# Interface of a three-helix minibinder on a Parcubacteria nucleotidyltransferase domain

## Starting design and binding site

The target was a polymerase nucleotidyl transferase domain-containing protein from the Parcubacteria group, and the binder was a 73-residue helical minibinder. Structures and outcomes alike were computed with a structure prediction model, not measured, and whether any of these designs binds in reality is unknown.

Target sequence: MIKYTKKFPKHVALSLKEREGLNYFAARLKGDLDNSLIEVKLYGSRARGDARPNSDIDVLVVLKKDSERKKMAVYDRSVETLRKYGVLLSEHIMNEKQYLYEKKLPSLFLQFVEREGISLL

Starting binder sequence: NSEKARELIEKLMEEARELIIEVAEAATDDDAWDDLKEIKRFMKEAKEKGDVGGARRVLRQLLRLLARVIADN

Computed backbone of the complex, before any changes:
Amino acid sequence: MIKYTKKFPKHVALSLKEREGLNYFAARLKGDLDNSLIEVKLYGSRARGDARPNSDIDVLVVLKKDSERKKMAVYDRSVETLRKYGVLLSEHIMNEKQYLYEKKLPSLFLQFVEREGISLL
Amino acid sequence: NSEKARELIEKLMEEARELIIEVAEAATDDDAWDDLKEIKRFMKEAKEKGDVGGARRVLRQLLRLLARVIADN
């Protein structure tokens, strides 16, 4: 299994444990899903650096196809990350077709994610 | 679906996240973690559909799960 270690920009509002948990999550998902995993991206106030201490850790997961089995794999690794690191993720799952389509629309969620987000892949 | 329902669902999700952390701290068996996986799926479903009833059911499931894991300790 290839180990992903993402260096986060200085401004991100993440503790060391939270950074380790996010890297663990991305690496385990890559191992499970390989080429079906298109993107894992931190977004929201944690990525902006303006988060309060109890703010959600928002993560976008883009799958080539978002079948129930693959979505459950994402939830499984999310729960495993909570179990191992004590880090609760707030994941949002999209399929690739929807992701590419919505990236081009003005004033939608993904325009903010693309501007502020930090890829973990 | 109204702004009132969206606000209520967000409040219910905040409570759910707190309960998930409590379950995770008390859990001693693999069944609890499997239940949390399903609960996270139901949380997302309720939020996406604006389903206040679904969000309330998630909270009841979490409270029952928490009671069980505490009793198992």
């Amino acid at each position: 299994m290839i180990k992903y270690t993402k260096k986060f920009p200085k401004h991100v509002a993440l503790s060391l444990k939270e950074r380790e948990g996010l890297n663990y999550f991305a690496a385990r998902l890559k191992g499970d899903l390989d080429n079906s995993l298109i993107e894992v991206k931190l977004y929201g106030s944690r990525a902006r650096g303006d988060a309060r201490p109890n703010s959600d850790i928002d993560v976008l997961v883009v799958l080539k196809k978002d079948s129930e089995r693959k979505k459950m794999a994402v939830y499984d690794r999310s729960v495993e990350t909570l179990r191992k690191y004590g880090v609760l993720l707030s994941e949002h799952i999209m399929n690739e077709k929807q992701y590419l389509y919505e990236k081009k629309l003005p004033s939608l969620f993904l325009q903010f994610v693309e501007r502020e987000g930090i890829s973990l892949l | 679906n109204s702004e009132k329902a969206r606000e209520l669902i967000e409040k219910l999700m905040e409570e759910a996240r707190e309960l998930i952390i409590e379950v995770a701290e008390a859990a001693t068996d693999d069944d609890a973690w499997d239940d949390l996986k399903e609960i996270k799926r139901f949380m997302k479903e309720a939020k996406e559909k604006g389903d206040v009833g679904g969000a309330r059911r998630v909270l009841r499931q979490l409270l029952r799960l928490l009671a069980r894991v505490i009793a198992d300790n």

In the predicted complex, the binder laid helices 1 and 2 on the target, while helix 3 made no contact. On helix 1, Arg17 formed a salt bridge with the target's Asp56, Ile20 and Ile21 rested on its Leu88, and Ala24 met its Leu82. On helix 2, Asp30 paired with the target's Arg83, Trp33 covered Val79, Leu82 and Arg83, and Leu36 sat on Val79. Further along, Lys37 and Arg41 lay over Met72 and Tyr75, Lys40 paired with Glu91, and Lys44 reached Tyr75. The site thus combined a greasy center with acidic residues around it.

Each trial below was built on the reference, meaning the best design up to that point, and was compared with it.

## The basic stretch of helix 2 and the isoleucines of helix 1

Trial 1 tested Lys37Asn + Arg41Glu, two substitutions on helix 2. The variant's predicted grip on the target was much looser than before, and the reference was kept. In the reference, Lys37 covered the target's Met72, Tyr75 and Asp76, and Arg41 covered Met72 and Tyr75. The model could not place the variant confidently, so its new contacts cannot be read. A likely reason is charge: the pair removed two positive side chains and added a negative one near the target's acidic Asp76 and Glu68.

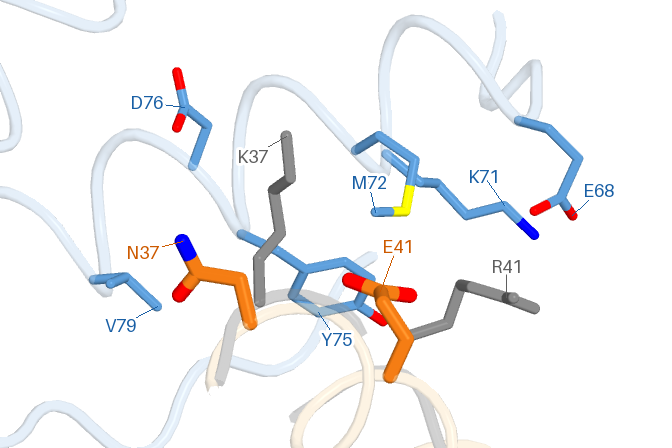
Close-up of Lys37Asn + Arg41Glu laid onto the earlier design's pose, with the old side chains in gray, the new ones in orange and target residues including Met72, Tyr75 and Asp76 in blue. Each close-up shows one of several predicted models, with close polar atoms joined by dashes; the text goes by what most predictions agree on, which may be fewer bonds.

Trial 2 tested Ile21Thr on helix 1 + Arg41Gln on helix 2. For this pair, the model expected binding to hold, and the reference stayed in place. Thr21 lost the contact Ile21 had made with the target's Leu88, and Gln41 kept Tyr75 but not Met72. Lys37 moved from Met72, Tyr75 and Asp76 to Val79, while Arg17 gained a hydrogen bond to the backbone of the target's Asn54. These gains may have offset the losses.

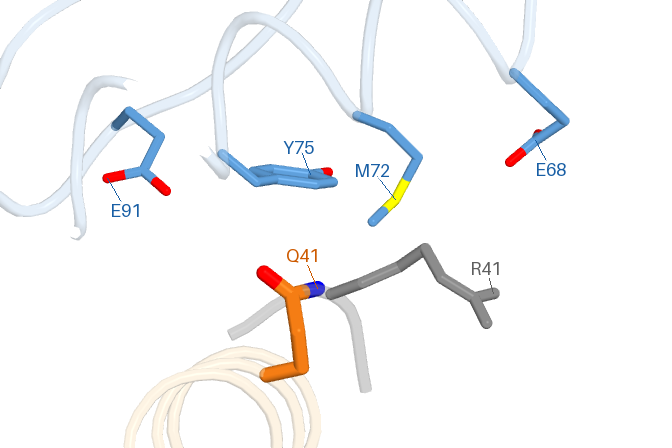
Close-up of Arg41Gln, with target residues Glu68, Met72, Tyr75 and Glu91.

Trial 3 tested Ile20Gln on helix 1 + Arg41Ile on helix 2. Within the binding region, the pair was predicted to have a neutral influence on binding, and the reference was unchanged. Gln20 still lay on the target's Leu88, and Ile41 still covered Met72 and Tyr75, as their predecessors had. The retained contacts fit the even result, and suggest that the target surface under residue 41 accepts a greasy side chain as well as a charged one.

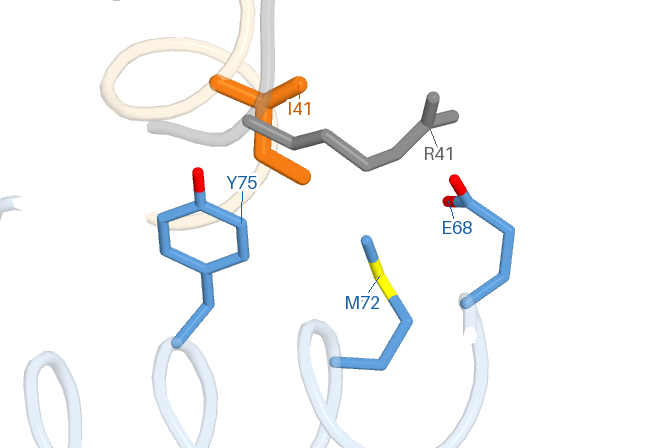
Close-up of Arg41Ile, with target residues Glu68, Met72 and Tyr75.

## Arg17, Ala24 and Lys40

Trial 4 tested Arg17Tyr + Ala24Gly, both on helix 1. The binder was judged likely to be much looser than the reference, which was kept. Arg17 had held the target's Asp56 through a salt bridge and also touched Leu88; Ala24 had met Leu82. No trustworthy placement was predicted for the variant. Tyrosine carries no positive charge to pair with Asp56, which probably contributed, though the glycine cannot be excluded as a cause.

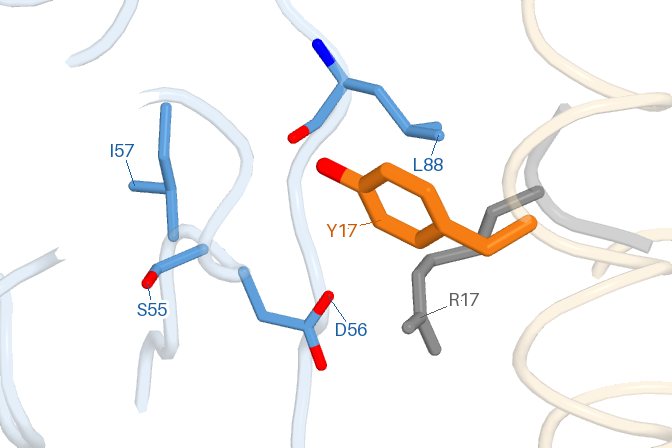
Close-up of Arg17Tyr laid onto the earlier design's pose, with target residues Ser55, Asp56, Ile57 and Leu88.

Trial 5 tested Ala24Val on helix 1 + Lys40Met on helix 2. Assuming the binder acquired both, the complex was predicted to be about as stable as before, so the reference stood. Val24 still rested on the target's Leu82. Met40 gave up the salt bridge with Glu91 and the hydrogen bond to the backbone of Leu89, and lay on Val79 and Leu82 instead. The binder also shifted in its predicted pose. Greasy contact plausibly compensated for the lost polar ones.

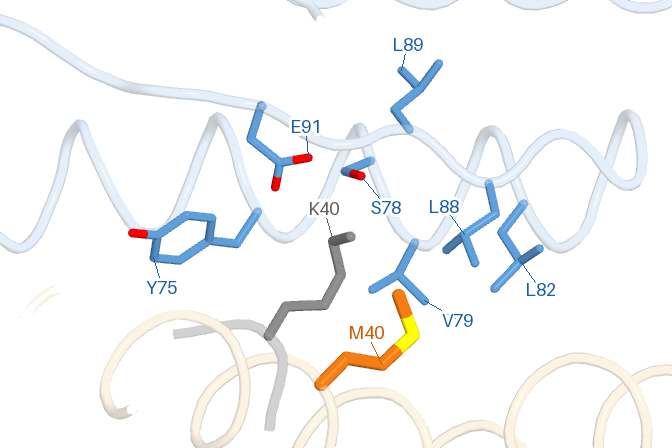
Close-up of Lys40Met, with target residues including Val79, Leu82, Leu89 and Glu91.

Trial 6 tested Glu38Ile on helix 2 + Arg68Lys on helix 3. The variant's predicted grip was no tighter or looser than before, and the reference was retained. Glu38 had only brushed the target's Met72, and Ile38 made no steady contact. Residue 68 touched nothing on the target in either form. With so little at stake in the interface, a flat result is unsurprising.

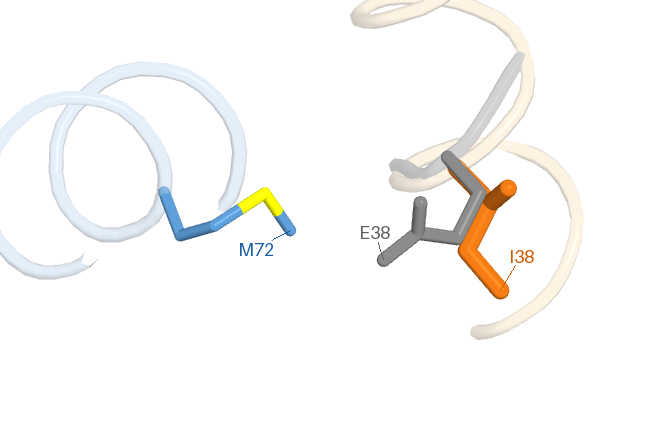
Close-up of Glu38Ile, with target residue Met72.

## The Trp33 and Leu36 patch

Trial 7 tested Trp33Lys + Leu36Trp, one helical turn apart on helix 2. For this pair, the model expected binding to fall sharply, and the reference was kept. Trp33 had covered the target's Val79, Leu82 and Arg83, and Leu36 had sat on Val79. The variant had no reliable pose. Lysine placed a positive charge where an aromatic ring had been, close to the target's own Arg83, which is one probable reason; the effect of the larger Trp36 cannot be separated from it.

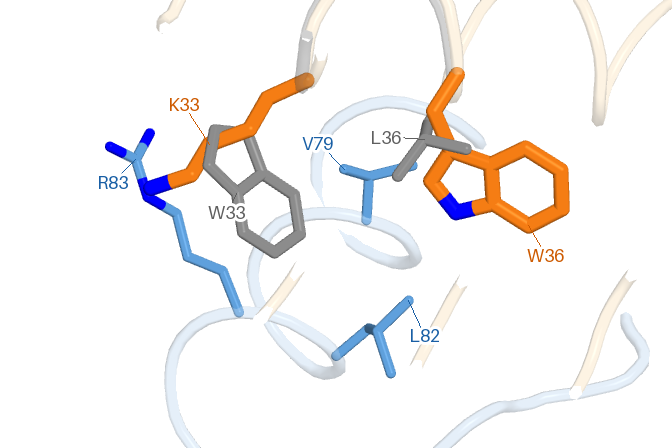
Close-up of Trp33Lys + Leu36Trp laid onto the earlier design's pose, with target residues Val79, Leu82 and Arg83.

Trial 8 tested Ala24Ile on helix 1 + Lys40Asp on helix 2. Within the binding region, the pair was predicted to disfavor binding strongly, and the reference did not change. Lys40 had paired with the target's Glu91, whereas aspartate would bring a negative charge towards that same residue. This repulsion is the likelier culprit, since the similarly branched Val24 had been tolerated in trial 5. The variant's own contacts could not be read with confidence.

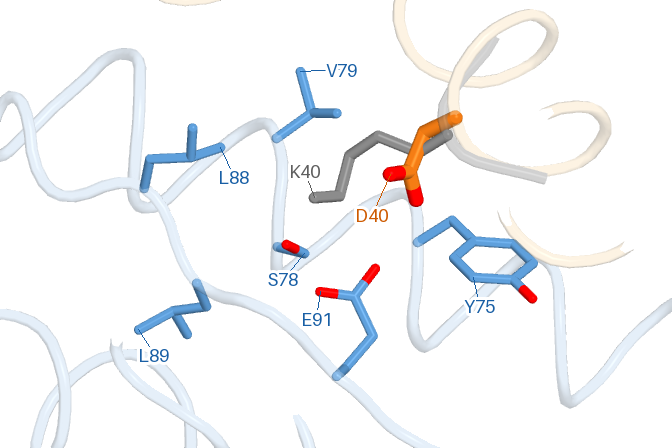
Close-up of Lys40Asp laid onto the earlier design's pose, with target residues including Tyr75, Val79, Leu89 and Glu91.

Trial 9 tested Trp33Lys + Leu36Phe. The binder was rated likely to be much looser than the reference, which remained in place. The positions and the lost contacts were those of trial 7, with phenylalanine instead of tryptophan at 36, and again the model settled on no dependable pose. The lysine near Arg83 is common to both variants and may be the shared problem, but neither trial tested it alone.

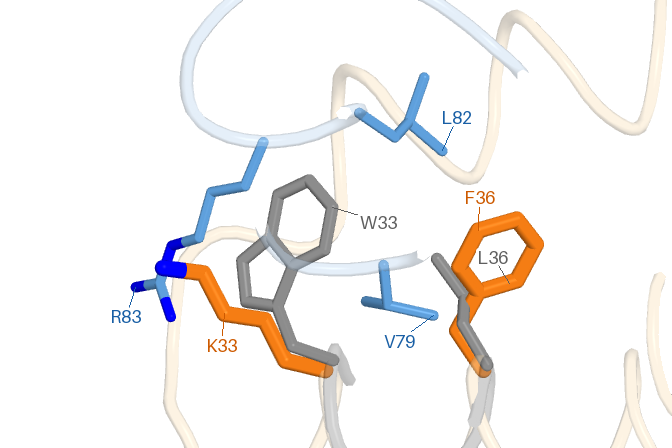
Close-up of Trp33Lys + Leu36Phe laid onto the earlier design's pose, with target residues Val79, Leu82 and Arg83.

## Charged positions and their neighbors

Trial 10 tested Asp30Tyr + Lys37Tyr, both on helix 2. Assuming the binder acquired them, the complex was predicted to be far less stable, and the reference was kept. Asp30 had formed a salt bridge with the target's Arg83, and Lys37 had lain over Met72, Tyr75 and the acidic Asp76. Tyrosine supplies neither charge, a plausible reason for the loss, although the variant's placement was too uncertain to show what replaced these contacts.

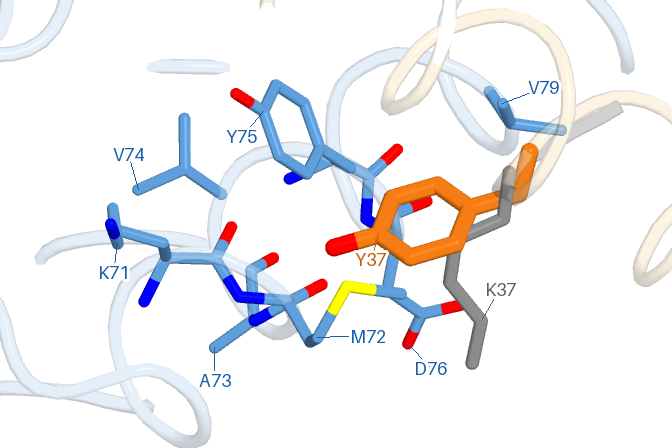
Close-up of Lys37Tyr laid onto the earlier design's pose, with target residues including Met72, Tyr75, Asp76 and Val79.

Trial 11 tested Arg17Ile on helix 1 + Leu36Tyr on helix 2. The variant's predicted grip was much looser than before, so the reference stood. Isoleucine could not maintain the salt bridge to the target's Asp56, and Tyr36 replaced the leucine that had rested on Val79. Loss of the charge at 17 probably mattered, as it may have in trial 4, but the share due to Tyr36 is unknown because the pose was unreliable.

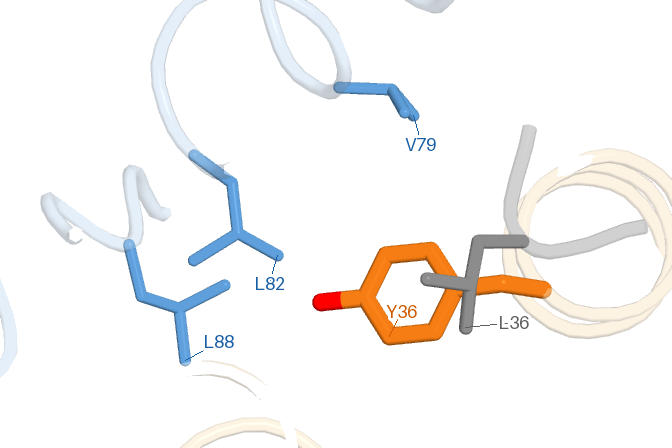
Close-up of Leu36Tyr, with target residues Val79, Leu82 and Leu88.

Trial 12 tested Arg17Lys on helix 1 + Asp29Glu in the loop before helix 2. For this pair, the model expected binding to rise, and the variant became the new reference. Lys17 kept the salt bridge with the target's Asp56 and the contact with Leu88. Residue 29 made no steady contact before or after, and Ile20 now only grazed Leu88. Preserving the positive charge explains why position 17 still worked, but the contacts do not show where the improvement came from.

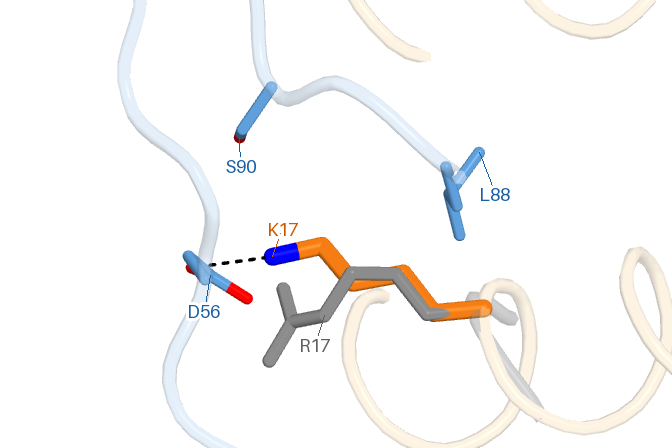
Close-up of Arg17Lys, with target residues Asp56, Leu88 and Ser90.

## Greasy contacts on both helices

Trial 13 tested Ile20Leu on helix 1 + Arg41Val on helix 2, now on the Lys17 and Glu29 background. Within the binding region, the pair was predicted to be neutral for binding, and the reference was kept. Leu20 rested more firmly on the target's Leu88, while Val41 held Tyr75 but lost Met72. Elsewhere, Lys37 gained Val79 as Leu36 and Lys40 lost it. This exchange of similar contacts is consistent with an even outcome.

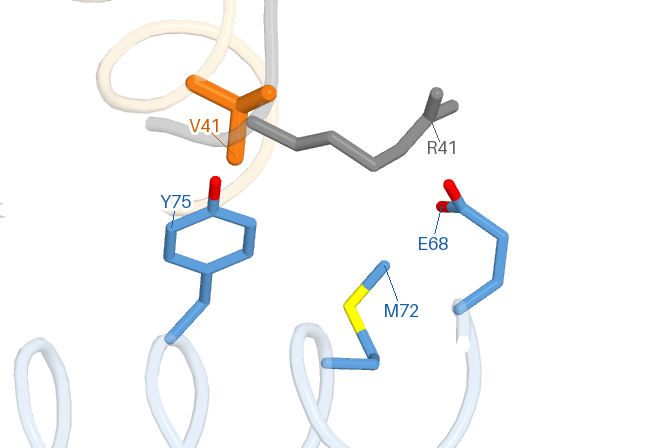
Close-up of Arg41Val, with target residues Glu68, Met72 and Tyr75.

Trial 14 tested Ile21Leu on helix 1 + Trp33Phe on helix 2. The binder was judged likely to be tighter than the reference, and the variant took its place. Phe33 kept the target's Val79 and Arg83 but gave up Leu82, and Leu21 made only light contact around Leu88. Ile20 regained Leu88, and the backbone of Thr28 formed a hydrogen bond to Arg83. The smaller ring remained aromatic and greasy, which may suit this patch, but the two substitutions were not separated.

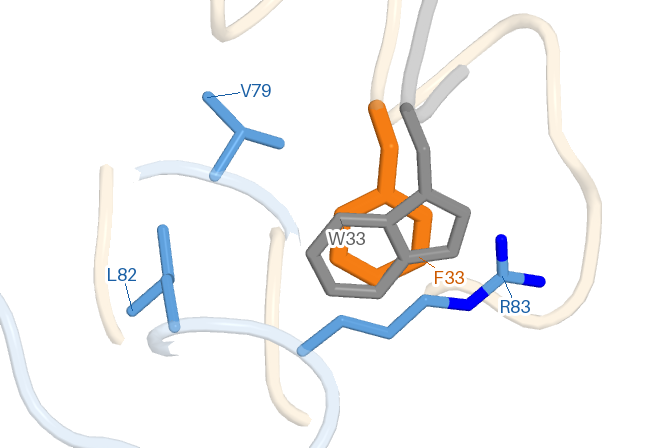
Close-up of Trp33Phe, with target residues Val79, Leu82 and Arg83.

Trial 15 tested Asp31Glu + Lys44Ala, both on helix 2. Assuming the binder acquired them, the complex was predicted to be more stable, and this variant became the reference. Residue 31 touched nothing before or after. Lys44 had formed a hydrogen bond to the backbone of the target's Glu91; Ala44 only skimmed Tyr75. Meanwhile, Lys17 gained contact with Asp56 and a hydrogen bond to Ser90, and Leu21 settled on Leu88. These gains on helix 1 may have helped, but the contacts do not tie them to either substitution.

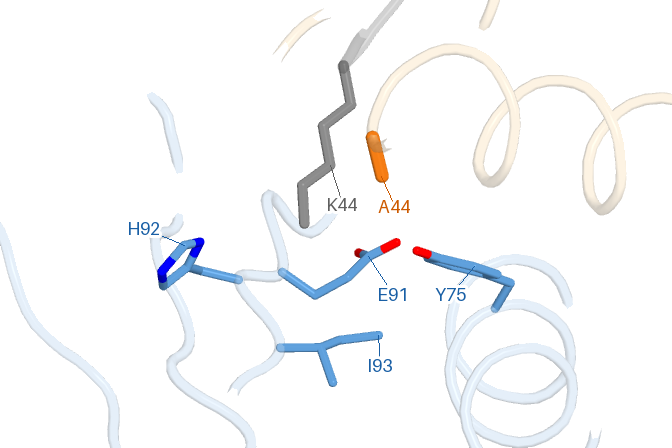
Close-up of Lys44Ala, with target residues Tyr75, Glu91, His92 and Ile93.

## Outlying positions and the center of helix 2

Trial 16 tested Lys47Ser on helix 2 + Arg64Asp on helix 3. The variant's predicted grip was no tighter or looser than before, and the reference was unchanged. Neither position met the target in either form. Lys37 lost its contact with Met72, without a visible cost. Distance from the target probably explains the indifference.

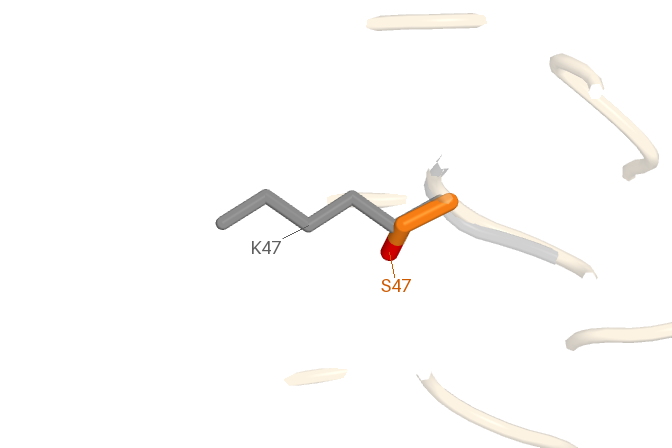
Close-up of Lys47Ser, with no target residue close enough to be drawn.

Trial 17 tested Arg56Gln + Arg68Lys, both on helix 3. For this pair, the model expected binding to hold, and the reference was kept. Both residues faced away from any steady target contact before and after, so the interface had little reason to respond.

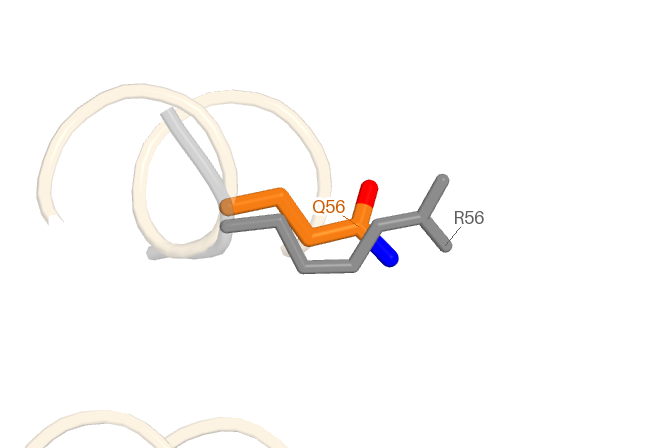
Close-up of Arg56Gln, with no target residue close enough to be drawn.

Trial 18 tested Phe33Ala + Lys37Arg on helix 2. Within the binding region, the pair was predicted to disfavor binding strongly, and the reference was retained. Arg37 kept everything Lys37 had held: Met72, Tyr75 and the salt bridge with the target's Asp76. Ala33, by contrast, only brushed Val79 and lost Arg83. The missing aromatic bulk at 33 is therefore the more likely cause, though the pair was not split.

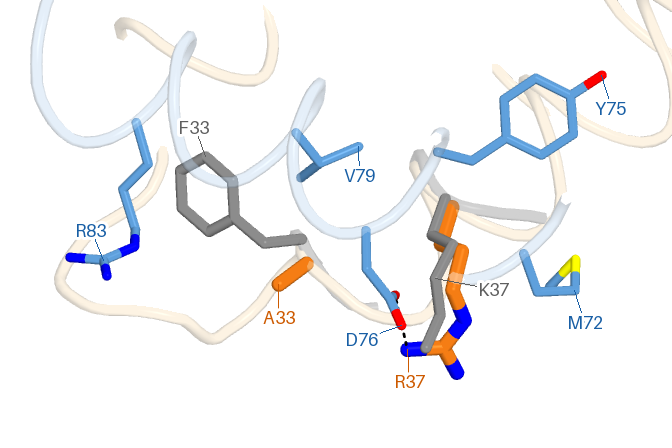
Close-up of Lys37Arg + Phe33Ala, with target residues Met72, Tyr75, Asp76, Val79 and Arg83.

## The final design and what the target favors

The best design was the one from trial 15, carrying Arg17Lys, Asp29Glu, Ile21Leu, Asp31Glu, Trp33Phe and Lys44Ala. It was predicted to bind far better than the start, with a confidently modelled interface.

Final binder sequence: NSEKARELIEKLMEEAKELILEVAEAATEDEAFDDLKEIKRFMAEAKEKGDVGGARRVLRQLLRLLARVIADN

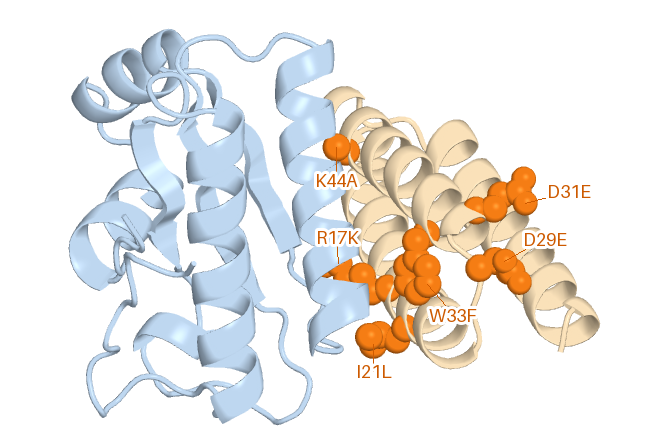
The whole final complex, with the target in pale blue, the binder in pale orange and the side chains that differ from the start shown as orange spheres.

The predictions favor a binder with a greasy center and positive charges facing the target's acids. Position 17 wants a positive side chain for Asp56: lysine and arginine both served, while tyrosine and isoleucine appeared only in variants that lost heavily. Position 33 wants an aromatic ring over Val79 and Arg83; phenylalanine was part of a gain, whereas lysine and alanine came with large losses. Leucine is the safe choice at 36, since every aromatic tried there accompanied a large loss, always with a second substitution.

At 37, lysine suits Asp76, and arginine reproduced its contacts, though within a losing pair. At 40, lysine pairs with Glu91 and methionine was tolerated, but aspartate is best avoided. Asp30 is worth keeping opposite Arg83, although it was tested only once and in a pair. Position 41 is forgiving of glutamine, isoleucine and valine, while glutamate is a risk near Glu68. Positions 20 and 21 need only modest contact with Leu88, and small greasy residues suffice at 24.

Changes on helix 3 had little predicted effect. In the final model, the binder's Glu45 still sat close to the target's Glu68, a pairing of like charges that no trial examined.